The starting design is a 124-residue nanobody set against a heavy-metal-associated domain-containing protein from a Chloroflexota bacterium, with its CDR3 lying along a target strand and its framework and CDR2 resting on a helix. Nothing was tested at the bench: all structures and effects on binding are computed predictions.

Target sequence, possibly one domain of the protein: MAATSTLTRTAPDISCEHCANAITGALTAIDGVAAVSVDVDEKRVDVEYDAAATTDEQIDAVLEEEGYPPLR

Starting design: EVQLLESGGGEVQPGGSLRLSCAASGFTISNYLMSWYRQAPGKQREWVSTIDPDGTTYYAESVKGRFTISRDNAKNTLYLQMSSLRAEDTAVYYCATFTQRSSSGRYTVRLAYWGQGTLVTVKP

Computed backbone of the complex, before any changes:
């Protein structure tokens, strides 16, 4: 059984369904990410991940690279 | 048993075309979010394209206009038509399936299964 961590971020540049799809595509490519949830109205991203395989820093970096820099 | 079997990879010249196939068994692909990813040597895996259960398609900017995702529900098979291939498209291509929930503007995807990959090489 792998440890599962969660990360919640607000990314104010989320505005539409294409944003949600781009974010889920980019984040699910990361080894260790098991699930991604994007709420377009709340501009929120929730990520379930294996902390042994990736980190919140890597997830934040991917969000920034995709054009959705998260608020912290 | 869920299986995803990619095929159709090979060597091609720049500007060429290939069609990749992903034969699925153990589930009905039209009920799932289906995606293509690729991984070039020494690089992180990169999302390429997605088709959702409604048939809506999405593409990474780097492939938009050159690649087309599609499916044949009767054959339970996902496709990626690649055109105008470039050296930077060289990678192992994977198909993947995700469970999806959608309510009130919220999208949740959960990774279910990966294929084993098929190699595409674009030679100079």
């Amino acid at each position: 059984m792998a440890a599962t961590s969660t990360l919640t971020r607000t990314a104010p540049d989320i505005s539409c369904e294409h944003c949600a799809n781009a974010i889920t595509g980019a984040l699910t490519a990361i080894d260790g990410v098991a699930a991604v949830s994007v709420d377009v109205d709340e501009k929120r991203v929730d990520v379930e991940y294996d902390a042994a395989a990736t980190t919140d820093e890597q997830i934040d970096a991917v969000l920034e690279e995709e054009g959705y820099p998260p608020l912290r | 048993e869920v299986q995803l079997l990619e095929s159709g990879g090979g060597e091609v010249q720049p500007g060429g075309s290939l069609r990749l196939s992903c034969a699925a068994s153990g589930f009905t692909i039209s009920n799932y979010l289906m995606s293509w990813y690729r991984q070039a040597p020494g690089k992180q895996r990169e999302w390429v394209s997605t088709i959702d259960p409604d048939g809506t398609t999405y593409y990474a900017e780097s492939v938009k206009g050159r690649f087309t995702i599609s499916r044949d529900n009767a054959k339970n098979t996902l496709y990626l038509q690649m055109s105008s291939l470039r050296a930077e498209d060289t990678a192992v291509y994977y198909c993947a399936t995700f469970t999806q929930r959608s309510s009130s503007g919220r999208y949740t995807v959960r990774l279910a299964y990966w294929g084993q990959g098929t190699l595409v090489t674009v030679k100079p």

Residues are numbered sequentially along each chain, not by an antibody scheme. In CDR3, the binder's Gly105, Tyr107, Val109 and Leu111 pair backbone to backbone with the target's Val40, Val38, Val36 and Ala34, respectively. The binder's Arg106 and Arg110 form salt bridges with target Asp46 and Glu48. Along the helix, binder Tyr58 lies against target His18 and Asn21, binder Trp47 covers Gly25, and binder Tyr37 and Phe98 meet Thr28. Just beyond it, framework Arg45 pairs with target Asp31. Like charges also come close, with binder Asp52 near target Glu17 and binder Arg106 near target Arg44.

## Arg110His

With Arg110His in place, the binder is predicted to bind the target worse than the starting design. Arginine at this CDR3 position lies against target Ala35 and forms a salt bridge with Glu48. Histidine is shorter and mostly uncharged, so it probably cannot replace that pairing, though the variant has no reliable pose to confirm this. Arg110 stays.

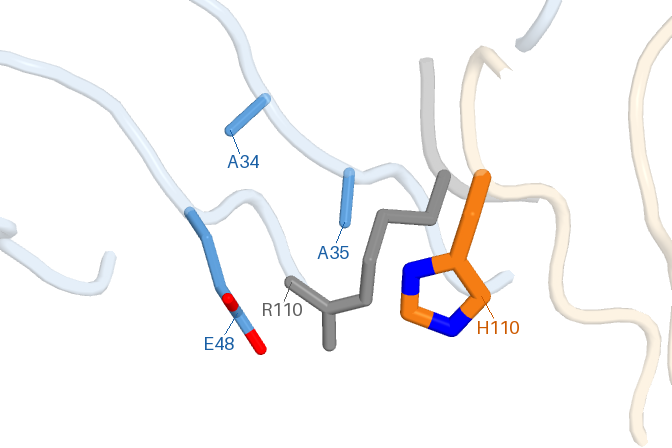
Arg110His beside target Ala34, Ala35 and Glu48, with the old side chain in gray, the new one in orange and the target's residues in blue. These views use one predicted model apiece and draw its polar contacts as dashes; the description keeps to bonds found in a majority of the models.

## Tyr107Asp

The Tyr107Asp variant's predicted affinity falls below that of the starting design. The tyrosine touches target Glu17 and hydrogen bonds to it, while its backbone pairs with Val38. The aspartate variant cannot be placed with confidence. A likely cause is that it removes a large, partly nonpolar side chain and brings a negative charge near Glu17. The edit is dropped.

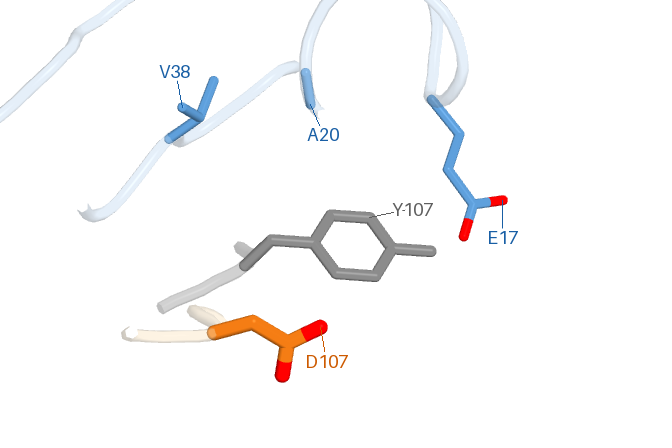
Tyr107Asp with target Glu17, Ala20 and Val38.

## Tyr107Leu

In the modelled complex, the Tyr107Leu variant binds more favorably than the starting design. Leucine gives up the tyrosine's contacts with target Glu17 and settles against Ala20, Asn21 and Thr24 on the helix, keeping the backbone bond to Val38. Elsewhere, binder Arg45 gains a hydrogen bond to the backbone of target Ala29. A compact aliphatic side chain seems to suit this patch, where alanine and threonine offer methyl groups, better than a long aromatic one. This becomes the best design so far.

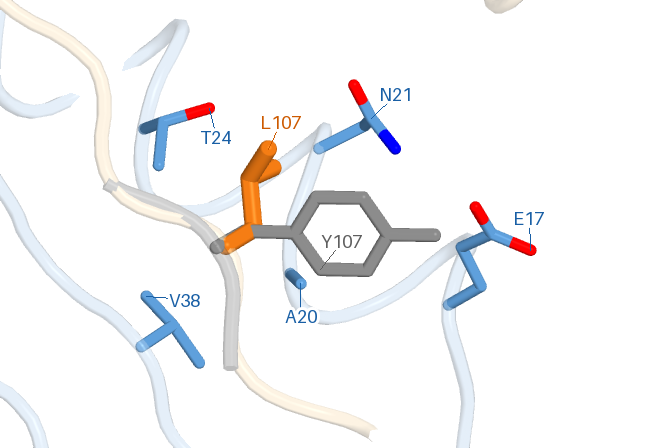
Tyr107Leu with target Glu17, Ala20, Asn21, Thr24 and Val38.

## Gly105Ser

With Gly105Ser added, the binder is expected to bind better than the best design so far. Glycine offers only its backbone hydrogen bond to target Val40. Serine keeps it, adds a hydrogen bond to Asp39 and touches Asp41. A small hydroxyl group is a natural partner for this acidic end of the strand, which plausibly accounts for the gain. The edit is carried forward.

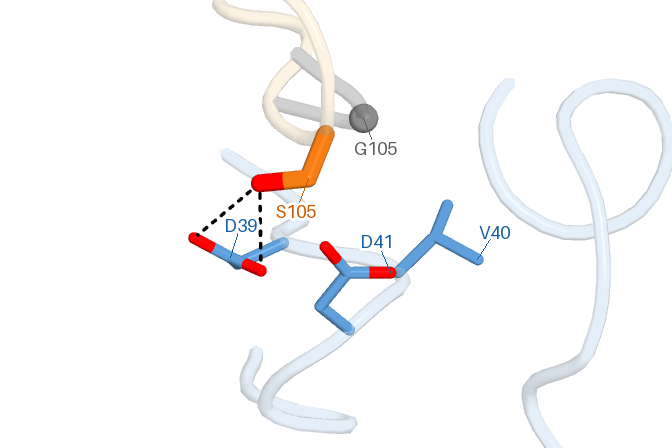
Gly105Ser with target Asp39, Val40 and Asp41.

## Tyr58Asn

The Tyr58Asn variant's computed affinity decreases relative to the best design so far. In that design, the CDR2 tyrosine rests on target His18 and Asn21 and hydrogen bonds to Asn21. Asparagine only grazes His18, Asn21 and Ala22, and binder Leu107 also loses its contact with Asn21. The shorter side chain apparently cannot cover the helix as the ring does, so Tyr58 is retained.

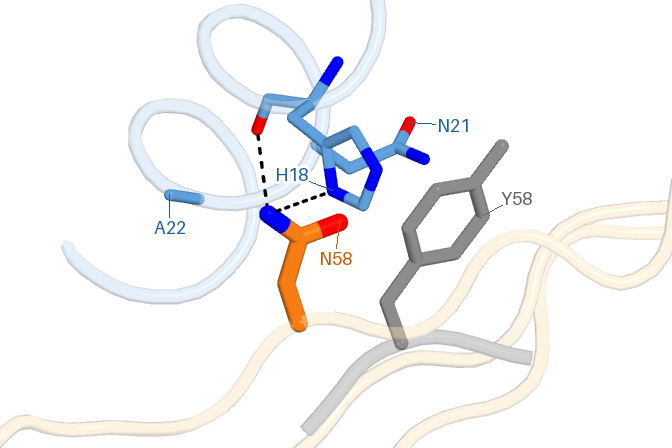
Tyr58Asn with target His18, Asn21 and Ala22.

## Arg110Phe

In the modelled complex, the Arg110Phe variant binds far less favorably than the best design so far. Phenylalanine could in principle cover target Ala35, but it has no charge to offer Glu48. No dependable pose emerges, so the lost salt bridge is an inferred cause, consistent with the histidine result. The arginine is kept.

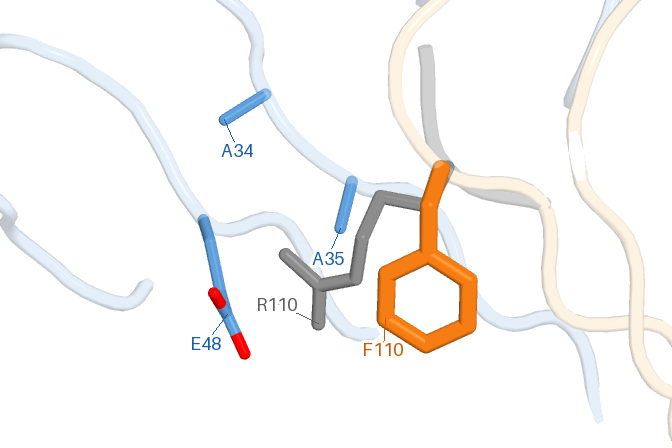
Arg110Phe with target Ala34, Ala35 and Glu48.

## Ser102Lys

With Ser102Lys in place, predicted binding improves on the best design so far. Serine at this CDR3 position has no consistent contact with the target, whereas lysine reaches target Glu17 and forms a salt bridge. Glu17 also lies near the binder's Asp52, so the added positive charge may both attract the target and soften that repulsion. Lys102 joins Leu107 and Ser105 in the design carried forward.

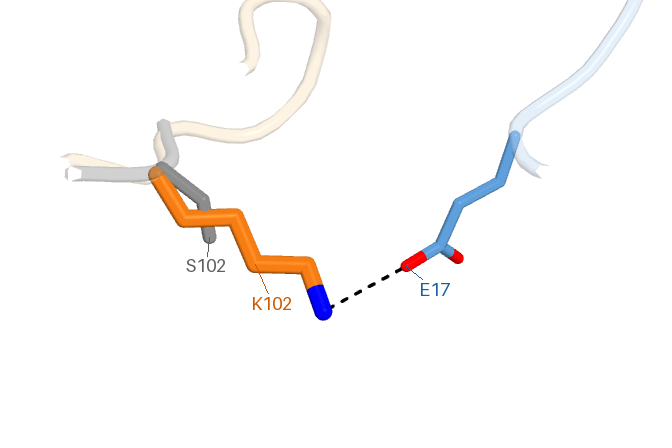
Ser102Lys with target Glu17.

## Thr99Asp

The Thr99Asp variant's predicted affinity is lower than that of the best design so far. Neither residue at this CDR3 position keeps a contact with the target, but the salt bridge from binder Lys102 to target Glu17 disappears. The new carboxylate may draw the lysine away or shift the loop. Either would be an indirect cost, arising outside the interface. Thr99 stays.

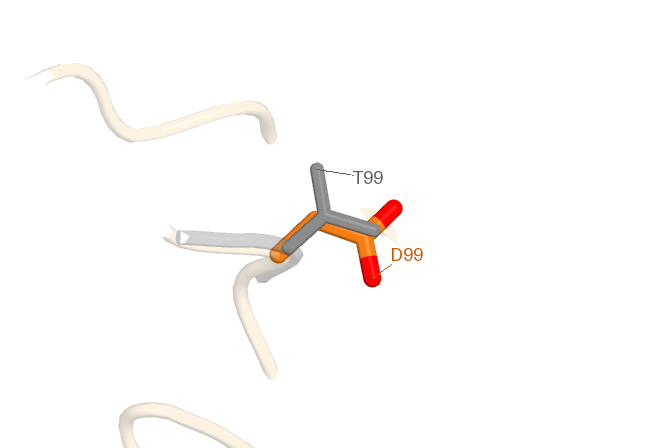
Thr99Asp, with no target residue close enough to be drawn.

## Leu107Val

In the modelled complex, the Leu107Val variant binds about as favorably as the best design so far. Valine keeps the backbone bond to target Val38 but lacks leucine's packing against Ala20, Asn21 and Thr24. Binder Trp47 also loses contact with target Ala22, and binder Tyr58 its hydrogen bond to Asn21. The contacts do not explain the tie, which suggests that aliphatic character matters more here than any particular contact. Leu107 remains.

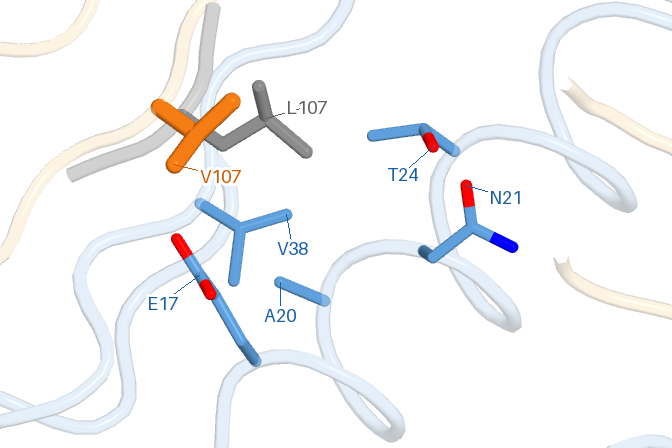
Leu107Val with target Glu17, Ala20, Asn21, Thr24 and Val38.

## Val109Leu

With Val109Leu in place, the binder is predicted to bind far worse than the best design so far. Both side chains touch target Thr24, and the backbone bond to Val36 persists. The losses appear in the framework, where Arg45 gives up its hydrogen bond to target Ala29 and Trp47 its contact with target Ala22. The space between the target's strand and helix may be too tight for leucine, nudging the binder out of position. The edit is dropped.

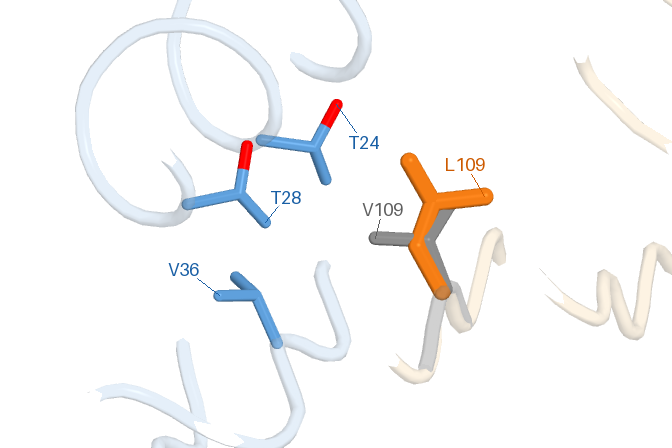
Val109Leu with target Thr24, Thr28 and Val36.

## Val109Ile

The Val109Ile variant's computed affinity drops far below that of the best design so far. Contacts with target Thr24 and Val36 again survive, but binder Trp47 leaves target Ala22, and target Asn21 loses both its hydrogen bond with binder Tyr58 and its packing with binder Leu107. Isoleucine preserves valine's branching next to the backbone, so the extra carbon it shares with leucine is the likelier problem. Val109 is kept.

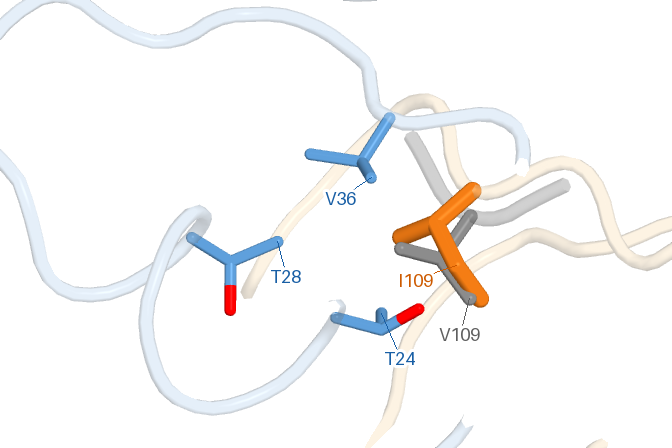
Val109Ile with target Thr24, Thr28 and Val36.

## Tyr58Phe

In the modelled complex, the Tyr58Phe variant is roughly level with the best design so far. Phenylalanine still lies against target His18 and Asn21, but without a hydroxyl it makes no hydrogen bond to Asn21. Read alongside Tyr58Asn, this suggests that the ring does most of the work at this position. The design keeps its tyrosine.

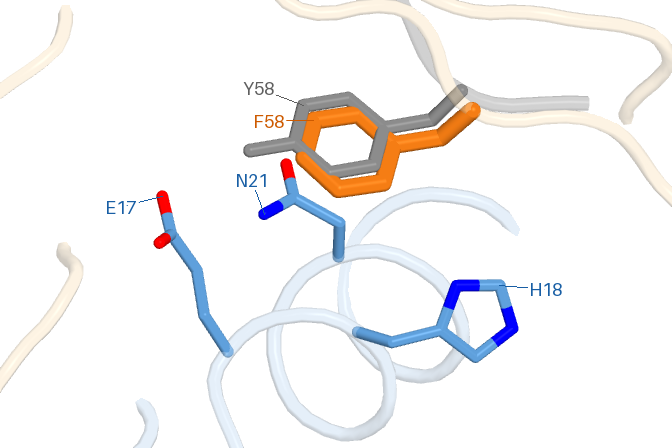
Tyr58Phe with target Glu17, His18 and Asn21.

## Phe98Trp

With Phe98Trp in place, the binder is expected to bind about as well as the best design so far. Tryptophan rests on target Thr28 just as phenylalanine does. There appears to be room for a larger ring at this CDR3 position, but the added surface finds no new partner. Phe98 stays.

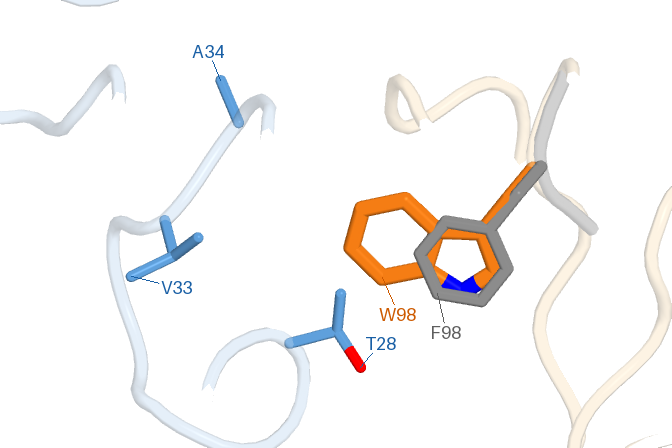
Phe98Trp with target Thr28, Val33 and Ala34.

## Leu107Ser

The Leu107Ser variant's predicted affinity decreases sharply from that of the best design so far. Leucine covers target Ala20, Asn21 and Thr24 and pairs with Val38 through its backbone, while the serine variant's placement is too uncertain to assign contacts. Since valine is tolerated and both serine and aspartate fare poorly, the position probably needs some nonpolar bulk. Leucine is retained.

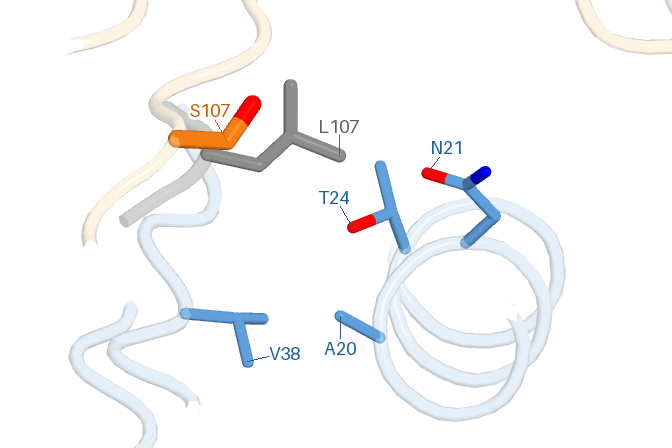
Leu107Ser with target Ala20, Asn21, Thr24 and Val38.

## Ser103Thr

In the modelled complex, the Ser103Thr variant binds about as favorably as the best design so far. Neither serine nor threonine engages the target steadily from this part of CDR3, so an added methyl group presumably has little to act on. The edit is not carried forward.

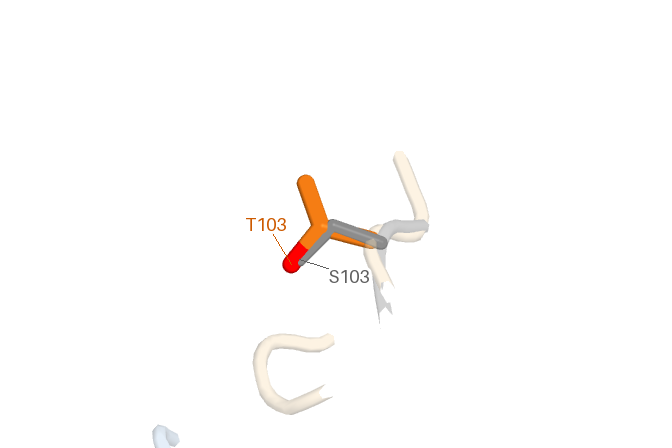
Ser103Thr, with no target residue near enough to appear.

## Arg110Lys

With Arg110Lys in place, predicted binding is weaker than for the best design so far. Lysine keeps the contact with target Ala35 but loses the salt bridge to Glu48. Positive charge alone therefore seems insufficient, and the pairing may depend on arginine's longer reach and broad guanidinium group. Arg110 remains.

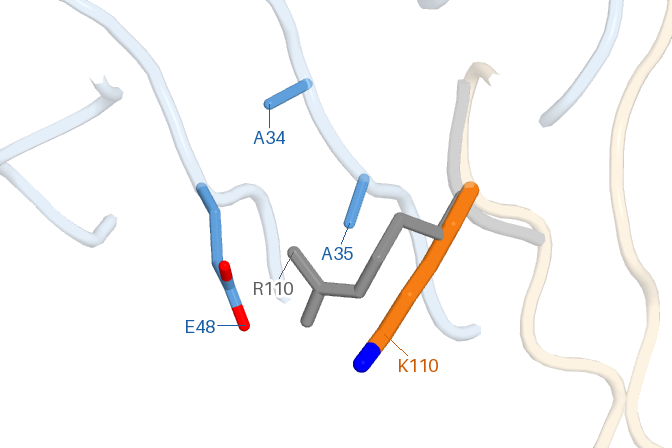
Arg110Lys with target Ala34, Ala35 and Glu48.

## Phe98Leu

The Phe98Leu variant's computed affinity stays close to that of the best design so far. Leucine takes over phenylalanine's contact with target Thr28. Together with the tryptophan result, this implies that hydrophobic side chains of varied size can serve here, with or without a ring. Phe98 is kept.

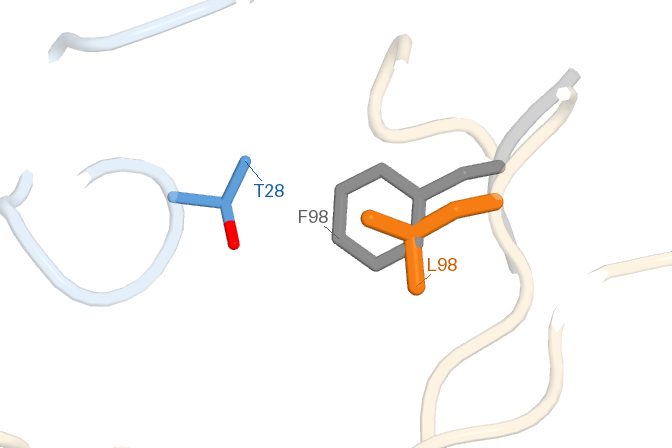
Phe98Leu with target Thr28.

## Ala112Leu

In the modelled complex, the Ala112Leu variant binds more favorably than the best design so far. Neither alanine nor leucine holds a contact with the target, so the contacts do not explain the gain. The larger side chain might steady CDR3 against the body of the nanobody, but that is conjecture. The edit is kept.

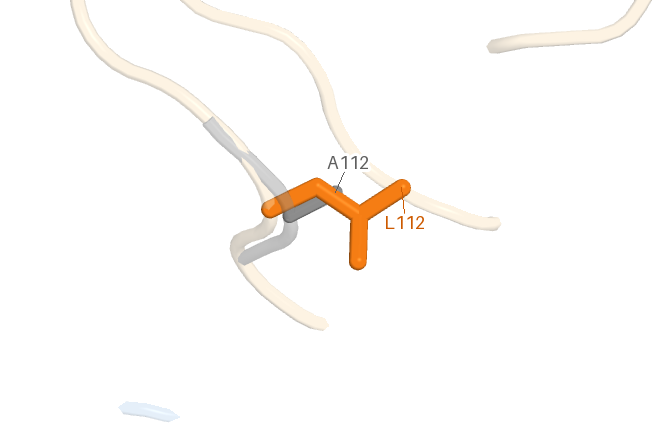
Ala112Leu, with no target residue close enough to be shown.

## The final design and what the target favors

The best design overall is Ser102Lys+Gly105Ser+Tyr107Leu+Ala112Leu. It is predicted to bind far better than the starting design, and its interface is modelled with confidence.

Final design: EVQLLESGGGEVQPGGSLRLSCAASGFTISNYLMSWYRQAPGKQREWVSTIDPDGTTYYAESVKGRFTISRDNAKNTLYLQMSSLRAEDTAVYYCATFTQRKSSSRLTVRLLYWGQGTLVTVKP

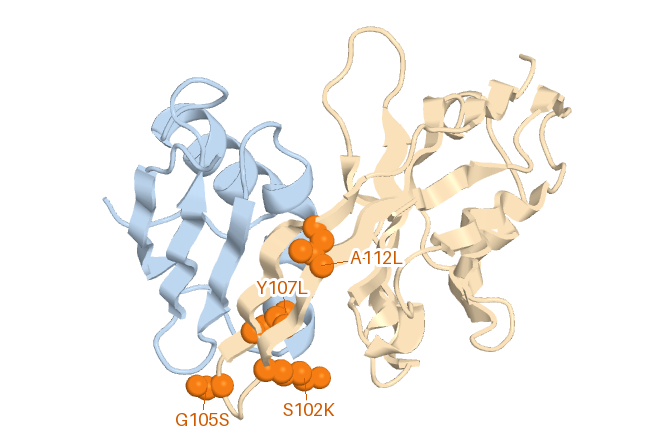
The whole final complex, with the target in pale blue, the binder in pale orange and the side chains that differ from the start as orange spheres.

The predictions favor a binder whose CDR3 pairs along the target's backbone from Ala34 to Val40 and turns modest aliphatic side chains toward the helix. That means leucine or valine at binder position 107 and valine at 109, against target Thr24. They also favor partners for the surrounding acidic residues: binder Lys102 for Glu17, Ser105 for Asp39 and Arg110 for Glu48. Leucine is preferred to alanine at binder position 112, for no clear structural reason.

On the helix, the predictions favor an aromatic ring at binder position 58 over target His18 and Asn21, and accept phenylalanine, tryptophan or leucine at 98 against Thr28. The binder's Tyr37, Arg45, Trp47, Thr108 and Leu111 also contact the target, as does Arg106, which pairs with target Asp39 in the final design. No variant tests those positions.

The edits to avoid, according to the predictions, are enlarging binder Val109 even by one carbon, putting a small polar or acidic residue at 107, trading the ring at 58 for a short amide, placing aspartate at 99, and replacing Arg110, even with lysine.